The target is a winged helix-turn-helix domain-containing protein from Nonomuraea.

Target sequence: MGRDKPLYRHIAGEIRERIKAGDLAARQQIPSEVTLVRSYEAARETVRRAIALLRDEGWVYSVPHRGTYVSPEEQWPSTTAGN

Starting nanobody, numbered sequentially along the chain: QVQLQESGGGLVQAGGSLRLSCAASGTTFSILLMGWYRQAPGKERELVASITLDDLPDYADSVKGRFTISRDNAKNTVYLQMNSLKPEDTAVYYCAVVVPSSSPRNNVDLYWGQGTQVTVSS

Every structure and every statement about binding below comes from computation rather than experiment.

## Design 1: positions 58, 101 and 106

The nanobody receives Asp58Trp in CDR2, with Ser101Leu and Asn106Ser in CDR3. The starting design has no reliable placement on the target, so the old residues have no assignable partners. Computed binding goes down. The variant cannot be placed either, leaving the loss unexplained, and the starting design remains the baseline.

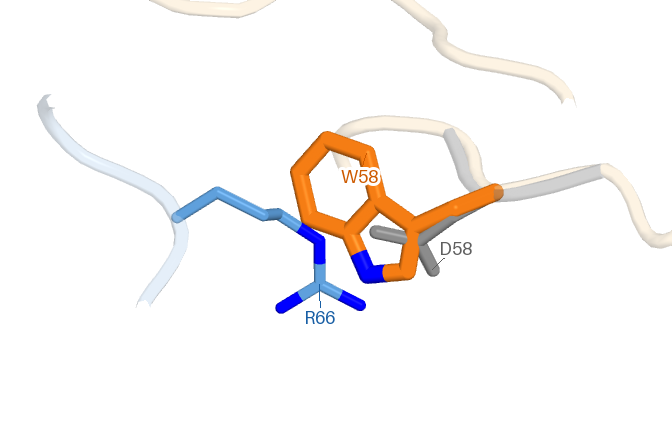
Asp58Trp near target Arg66, with the old binder overlaid on the new pose; in close-ups, old side chains are gray, new ones orange and target residues blue. Dashes in these pictures mark polar contacts in a single prediction; the text goes by what most predictions agree on, which may be fewer bonds.

## Design 2: positions 54 and 98

Asp54Asn removes a charge from CDR2, and Val98Leu lengthens a CDR3 side chain, again with no known contacts. The result is a poorer predicted binder. Its position on the target is still uncertain, so no structural reason can be given, and neither replacement is kept.

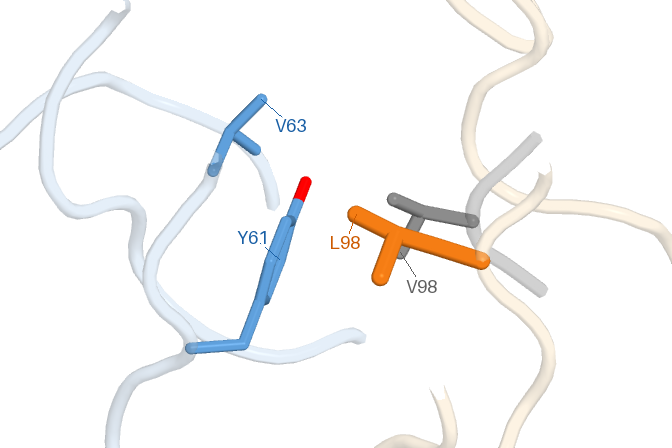
Val98Leu with target Tyr61 and Val63.

## Design 3: positions 50, 58 and 101

Ser50Val and Asp58Phe make CDR2 more hydrophobic, while Ser101His changes CDR3. None of the old residues has a defined partner. The predicted gain is large, and all three enter the baseline.

A credible complex now emerges, with Phe58 against target Arg66; Val50 and His101 make no consistent contact. An aromatic ring suits arginine's flat guanidinium group and aliphatic stem, so this pairing plausibly helps, although its contribution is not isolated.

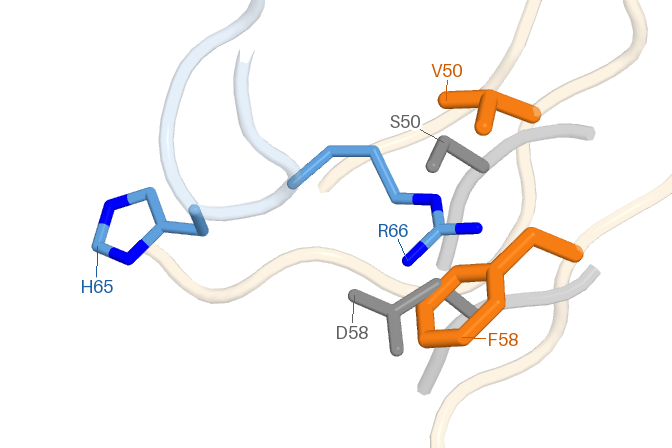
Asp58Phe and Ser50Val with target His65 and Arg66.

## Design 4: positions 33, 107 and 108

The replacements are Leu33Ile in CDR1, and Asn107His and Val108Ile in CDR3. Leu33 rests against target Val63 and Tyr69, the backbone of Asn107 hydrogen-bonds to target Gln75, and Val108 meets target Tyr61. Predicted affinity is higher, making this the baseline.

Ile33 retains only Val63, and His107 has no persistent partner, but Ile108 reaches target Ser71 as well as Tyr61. Its extra carbon may fill that space better, though the credit belongs to the set.

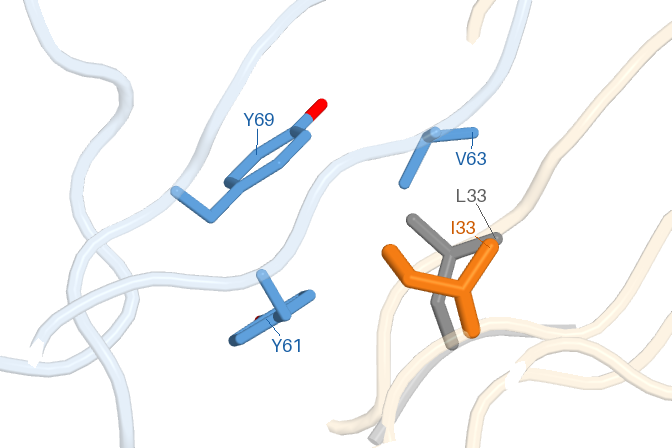
Leu33Ile with target Tyr61, Val63 and Tyr69.

## Design 5: positions 58, 100 and 106

Phe58Trp enlarges the ring beside target Arg66, while Pro100Ser and Asn106Tyr replace two CDR3 residues lying against target Gln75. Computed binding falls sharply, and the baseline stands.

Trp58 and Tyr106 keep the old partners and Ser100 hydrogen-bonds to Gln75, yet the nanobody shifts on the target. Two bulkier side chains, or the loss of proline's restraint on the loop, could be responsible.

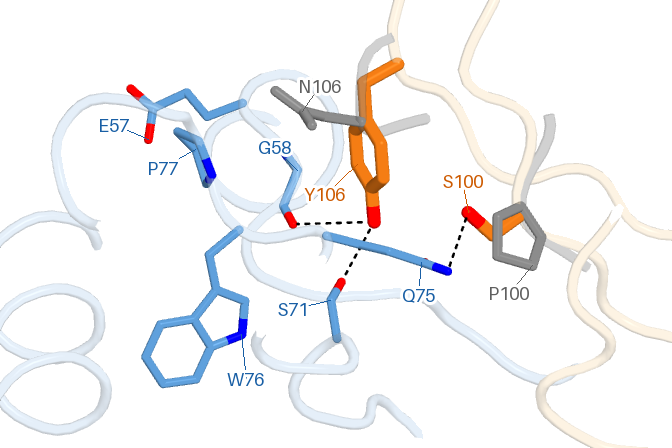
Asn106Tyr and Pro100Ser with target residues including Ser71, Gln75 and Trp76.

## Design 6: positions 29 and 54

Phe29Ser removes a CDR1 ring that only grazes target Gln75, and Asp54Glu lengthens the acid that forms a salt bridge with target Arg27. This design is predicted to bind more tightly and becomes the baseline.

Ser29 has no regular contact. Glu54 keeps the salt bridge and also lies along Arg27, suggesting that the added methylene improves its reach. Elsewhere, Val50 meets target Arg66, Asn106 hydrogen-bonds to the backbone of target Glu74, and the His107 backbone bonds to Gln75. Either replacement could underlie this wider settling.

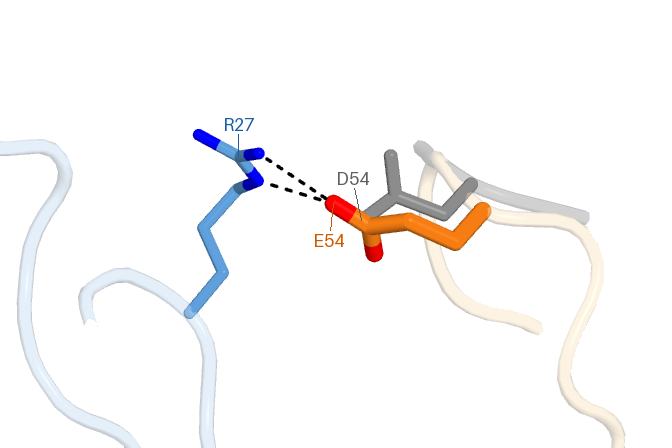
Asp54Glu with target Arg27.

## Design 7: positions 53, 100 and 110

Leu53Ile alters a CDR2 residue at the edge of target Arg27. In CDR3, Pro100Asp and Leu110Thr replace residues resting on target Gln75 and Pro64, respectively. The outcome is a predicted loss, and the set is dropped.

Ile53 remains marginal. Asp100 hydrogen-bonds to Gln75 but brings its negative charge near target Glu74, while Thr110 only brushes target Ser62 and Pro64. Repulsion and thinner hydrophobic contact probably outweigh new contacts from the nanobody's Tyr37 to target His65 and its Trp112 to Pro64.

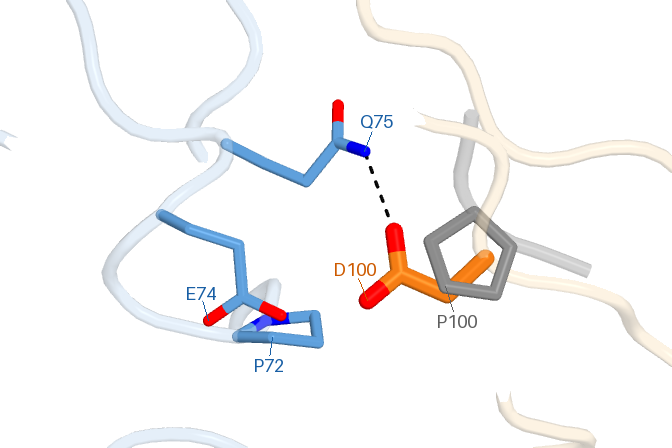
Pro100Asp with target Pro72, Glu74 and Gln75.

## Design 8: positions 33, 54 and 98

Ile33Val shortens the side chain touching target Val63 and Tyr69 in the current baseline. Glu54Trp replaces the partner of target Arg27, and Val98Trp enlarges a residue against target Tyr61. Predicted affinity is much lower, so none is retained.

No dependable complex is obtained. Tryptophan cannot form the salt bridge and may crowd Tyr61 from position 98, but these causes cannot be separated.

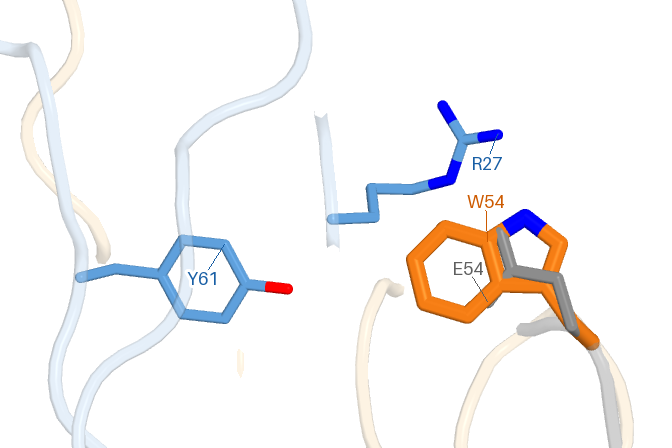
Glu54Trp overlaid on the baseline pose, with target Arg27 and Tyr61.

## Design 9: positions 33, 101 and 102

This design combines Ile33Met, His101Leu and Ser102Gln. Ile33 contacts target Val63 and Tyr69, His101 bonds through its backbone to target Gln75, and Ser102 skims that glutamine. It is a poorer predicted binder and is set aside.

Met33 and Leu101 preserve the old contacts, while Gln102 has no stable partner. Ile108 gains target Ser71, but Asn106 loses its bond to the target Glu74 backbone, so a small rearrangement of CDR3 may explain the decline.

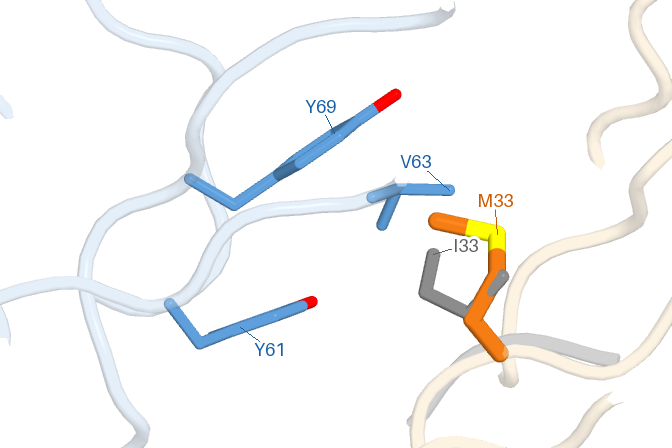
Ile33Met with target Tyr61, Val63 and Tyr69.

## Design 10: positions 54, 102 and 107

Glu54Leu replaces the acid paired with target Arg27. Ser102Leu and His107Glu change residues that meet target Gln75, the first faintly and the second through a backbone hydrogen bond. A large predicted loss follows, leaving the baseline unchanged.

The model no longer places the nanobody reliably. Removing the salt bridge is a likely contributor, and Glu107 may also be unwelcome near target Glu74.

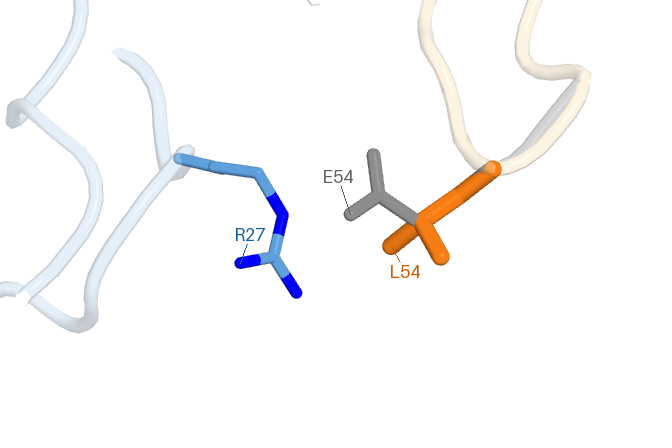
Glu54Leu overlaid on the baseline pose, with target Arg27.

## Design 11: positions 50, 58 and 108

Val50Lys and Phe58Trp change two residues against target Arg66, and Ile108Asn changes one against target Tyr61 and Gln75. Computed binding goes down steeply, and all three are discarded.

With no trustworthy pose, the reasons are inferred from chemistry: lysine would put a positive charge beside arginine, and asparagine would offer Tyr61 less hydrophobic surface. Trp58 again appears in a losing set, though never alone.

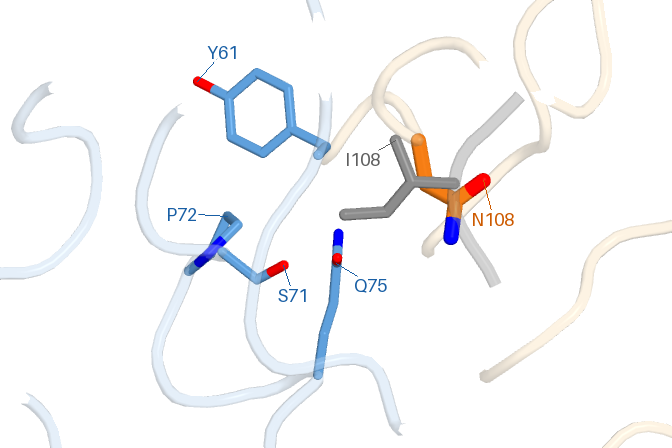
Ile108Asn with target Tyr61, Ser71, Pro72 and Gln75.

## Design 12: positions 54 and 110

Glu54Asp restores the shorter acid opposite target Arg27, and Leu110Ile moves the branch point of the side chain on target Pro64. The variant is predicted to bind far more weakly and is not kept.

Its placement becomes uncertain. Asp54 supported a salt bridge in earlier designs, which casts suspicion on Ile110 or the combination, but the contacts do not explain so large an effect.

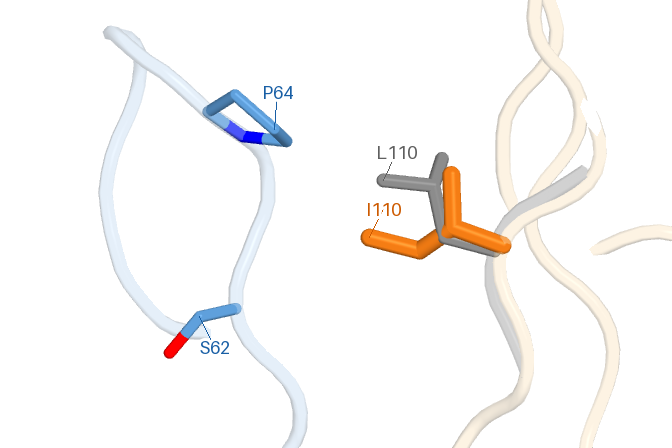
Leu110Ile overlaid on the baseline pose, with target Ser62 and Pro64.

## Design 13: positions 32, 53 and 58

Leu32Ile reshapes a CDR1 residue lying against target Tyr61 and Pro72. Leu53Gly removes a side chain that grazes target Arg27, and Phe58Tyr adds a hydroxyl to the ring on target Arg66. Predicted affinity is far lower, and the baseline holds.

No convincing complex remains. Altered branching at position 32 or a more flexible CDR2 might disturb the fit, but no single cause is identifiable.

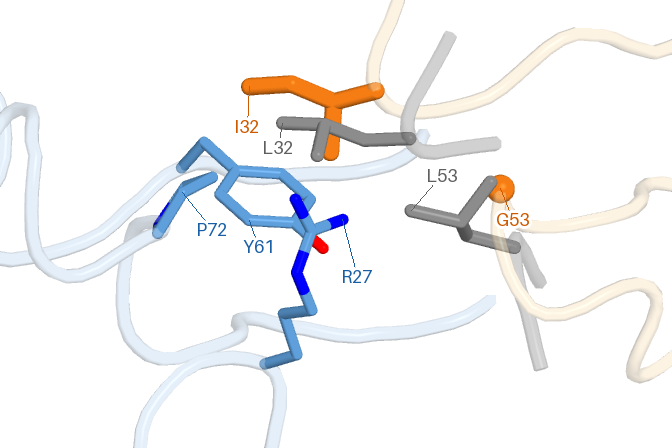
Leu32Ile and Leu53Gly with target Arg27, Tyr61 and Pro72.

## Design 14: positions 32, 100 and 108

The replacements are Leu32Gly, Pro100Arg and Ile108Tyr. On the target, Leu32 touches Tyr61 and Pro72, Pro100 touches Gln75, and Ile108 touches Tyr61 and Gln75. This is a much poorer predicted binder, so the set is abandoned.

The binding arrangement is unresolved. Glycine presumably leaves a gap beside Tyr61, while the two larger residues may crowd the surface around Gln75.

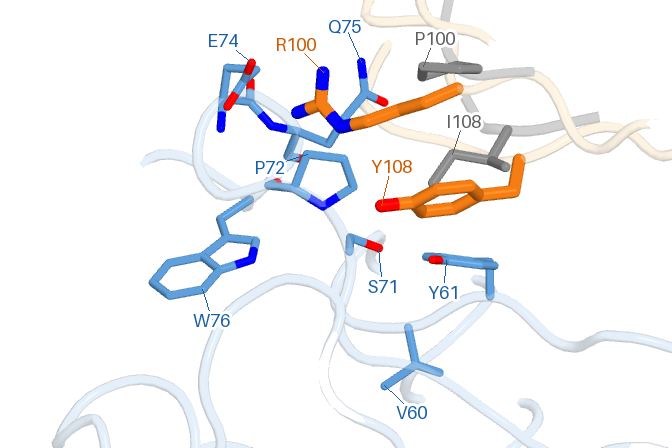
Ile108Tyr and Pro100Arg overlaid on the baseline pose, with target residues including Tyr61, Glu74 and Gln75.

## Design 15: positions 33 and 58

Ile33Leu and Phe58Asp restore two starting residues, where the baseline contacts target Val63 and Tyr69 from position 33 and target Arg66 from position 58. Computed binding goes down, and neither reversion is adopted.

Leu33 keeps both partners, and Asp58 stays against Arg66 and forms a salt bridge with it. Tyr37 also gains target His65, and Ile108 gains target Ser71. Added contacts thus need not mean a predicted gain: the ring may serve Arg66 better than a charge that must shed water, although Leu33 could share responsibility.

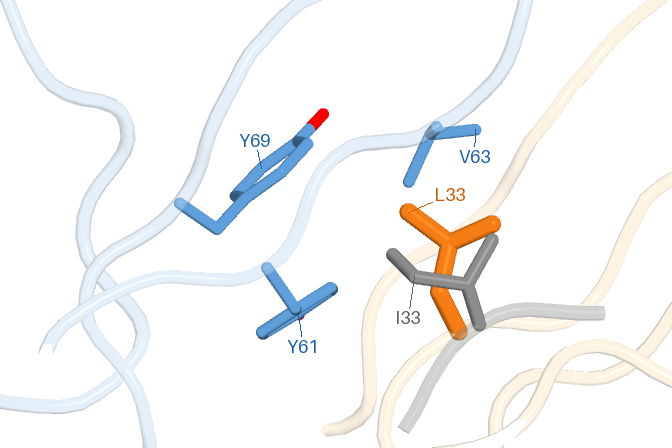
Ile33Leu with target Tyr61, Val63 and Tyr69.

## Design 16: positions 32, 33 and 106

Leu32Lys and Ile33Leu alter the CDR1 pair covering target Tyr61, Pro72, Val63 and Tyr69. Asn106Arg replaces a residue that touches target Gln75 and bonds to the target Glu74 backbone. The predicted loss is large, and the baseline is retained.

The nanobody has no well-defined position. Since Leu33 is compatible with binding poses in other designs, likelier causes are lysine's charge on a hydrophobic patch and arginine's length at a short hydrogen bond.

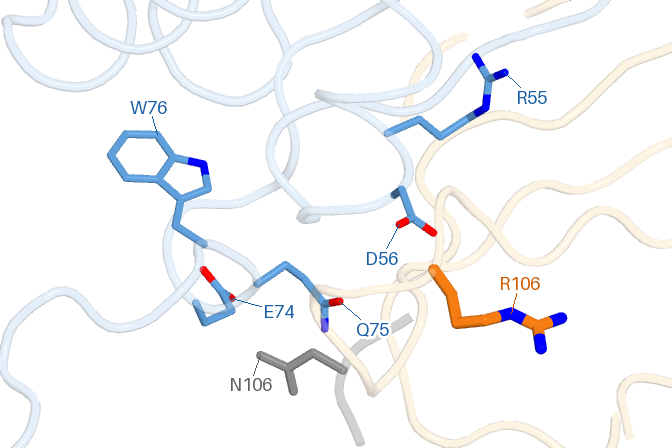
Asn106Arg overlaid on the baseline pose, with target residues including Asp56, Glu74 and Gln75.

## Design 17: positions 58 and 110

Phe58Leu removes the ring against target Arg66, and Leu110His puts a polar ring where leucine meets target Pro64. Computed binding drops markedly, and both are rejected.

There is no reliable structure to inspect. Each replacement may weaken a close fit, leucine lacking a flat face for arginine and histidine offering proline a less hydrophobic partner.

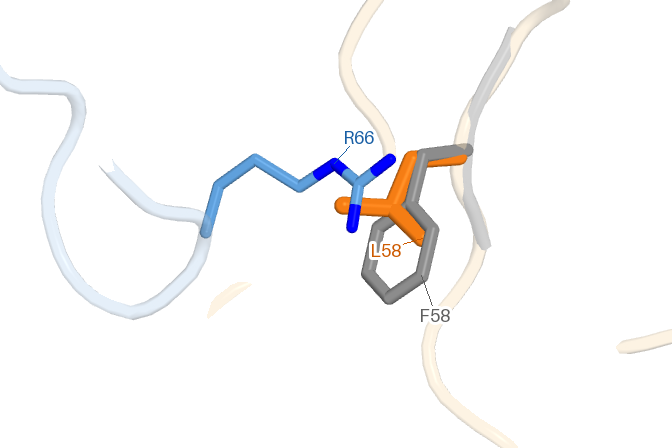
Phe58Leu overlaid on the baseline pose, with target Arg66.

## Design 18: positions 102, 106 and 110

CDR3 receives Ser102Glu, Asn106Glu and Leu110Met. Ser102 lightly touches target Gln75, Asn106 engages Gln75 and the target Glu74 backbone, and Leu110 covers target Pro64. The design is predicted to bind much more weakly and is not carried forward.

The nanobody moves. Glu102 has no lasting contact, Glu106 hydrogen-bonds to target Thr46 and, backbone to backbone, target Leu7, and Met110 brushes the target's N-terminus. Leu47 and Val50 leave target Arg66, and His101 loses Gln75. Repulsion between the new acids and Glu74 may drive the displacement.

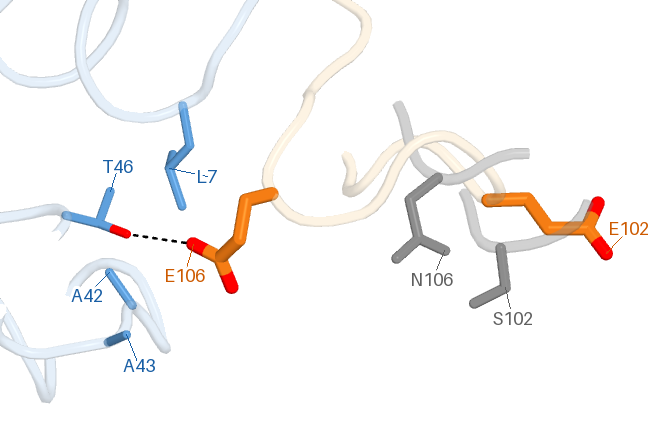
Asn106Glu and Ser102Glu with target Leu7, Ala42, Ala43 and Thr46, the old binder overlaid on the new pose.

## Design 19: positions 33 and 53

Ile33Ala trims the side chain on target Val63 and Tyr69, and Leu53Phe enlarges one that just reaches target Arg27. Predicted affinity is much lower, so the baseline stays.

Ala33 retains only a faint contact with Val63. Phe53 settles against Arg27 and the nanobody's Thr52 meets Tyr69, but Glu54 loses its salt bridge and Leu47 leaves target Arg66. The ring may displace the acid from Arg27, while alanine probably underfills its site.

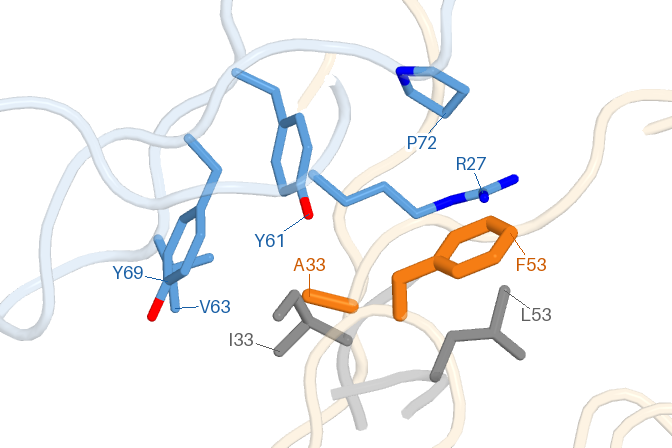
Ile33Ala and Leu53Phe with target Arg27, Tyr61, Val63, Tyr69 and Pro72.

## What the predictions favor

Design 6 is the best overall, with a confidently modelled interface and far higher predicted affinity than the start. It carries Phe29Ser, Leu33Ile, Ser50Val, Asp54Glu, Asp58Phe, Ser101His, Asn107His and Val108Ile.

Final sequence: QVQLQESGGGLVQAGGSLRLSCAASGTTSSILIMGWYRQAPGKERELVAVITLEDLPFYADSVKGRFTISRDNAKNTVYLQMNSLKPEDTAVYYCAVVVPHSSPRNHIDLYWGQGTQVTVSS

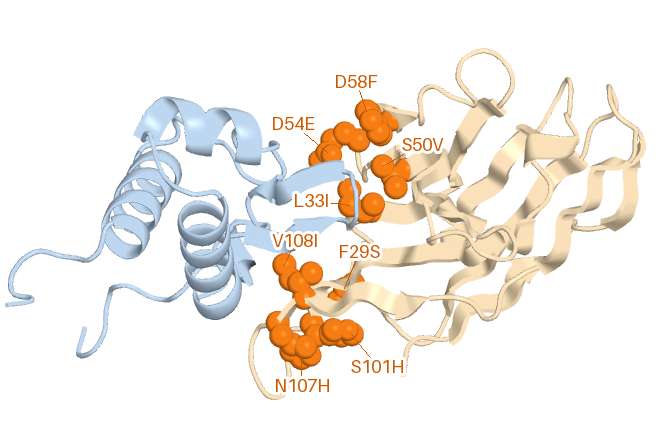
The final complex, with the target pale blue, the binder pale orange and side chains that differ from the start as orange spheres.

Because replacements always came in groups, the preferences at individual positions are inferences. The predictions favor medium-sized hydrophobic residues over the target's strand surface and adjoining loops: Leu32, Val98 and Ile108 around target Tyr61, Ile33 on target Val63 and Tyr69, and Leu110 on target Pro64, whose backbone also accepts a hydrogen bond from framework Tyr37.

The target's two interface arginines appear to want different partners. Arg27 is best served by an acid, preferably Glu54, while Arg66 is best served by Phe58 alongside Val50 and framework Leu47, which also touches target His65. At target Glu74 and Gln75, the favored CDR3 keeps Pro100, the compact amide of Asn106 and backbone hydrogen bonds from His101 and His107.

The predictions argue against acids near target Glu74, positive charge beside target Arg66, and any change that costs the salt bridge to target Arg27. They also disfavor making the nanobody's hydrophobic contact residues much smaller, bulkier or more polar, and even changes of branching at positions 32 and 110 warrant caution.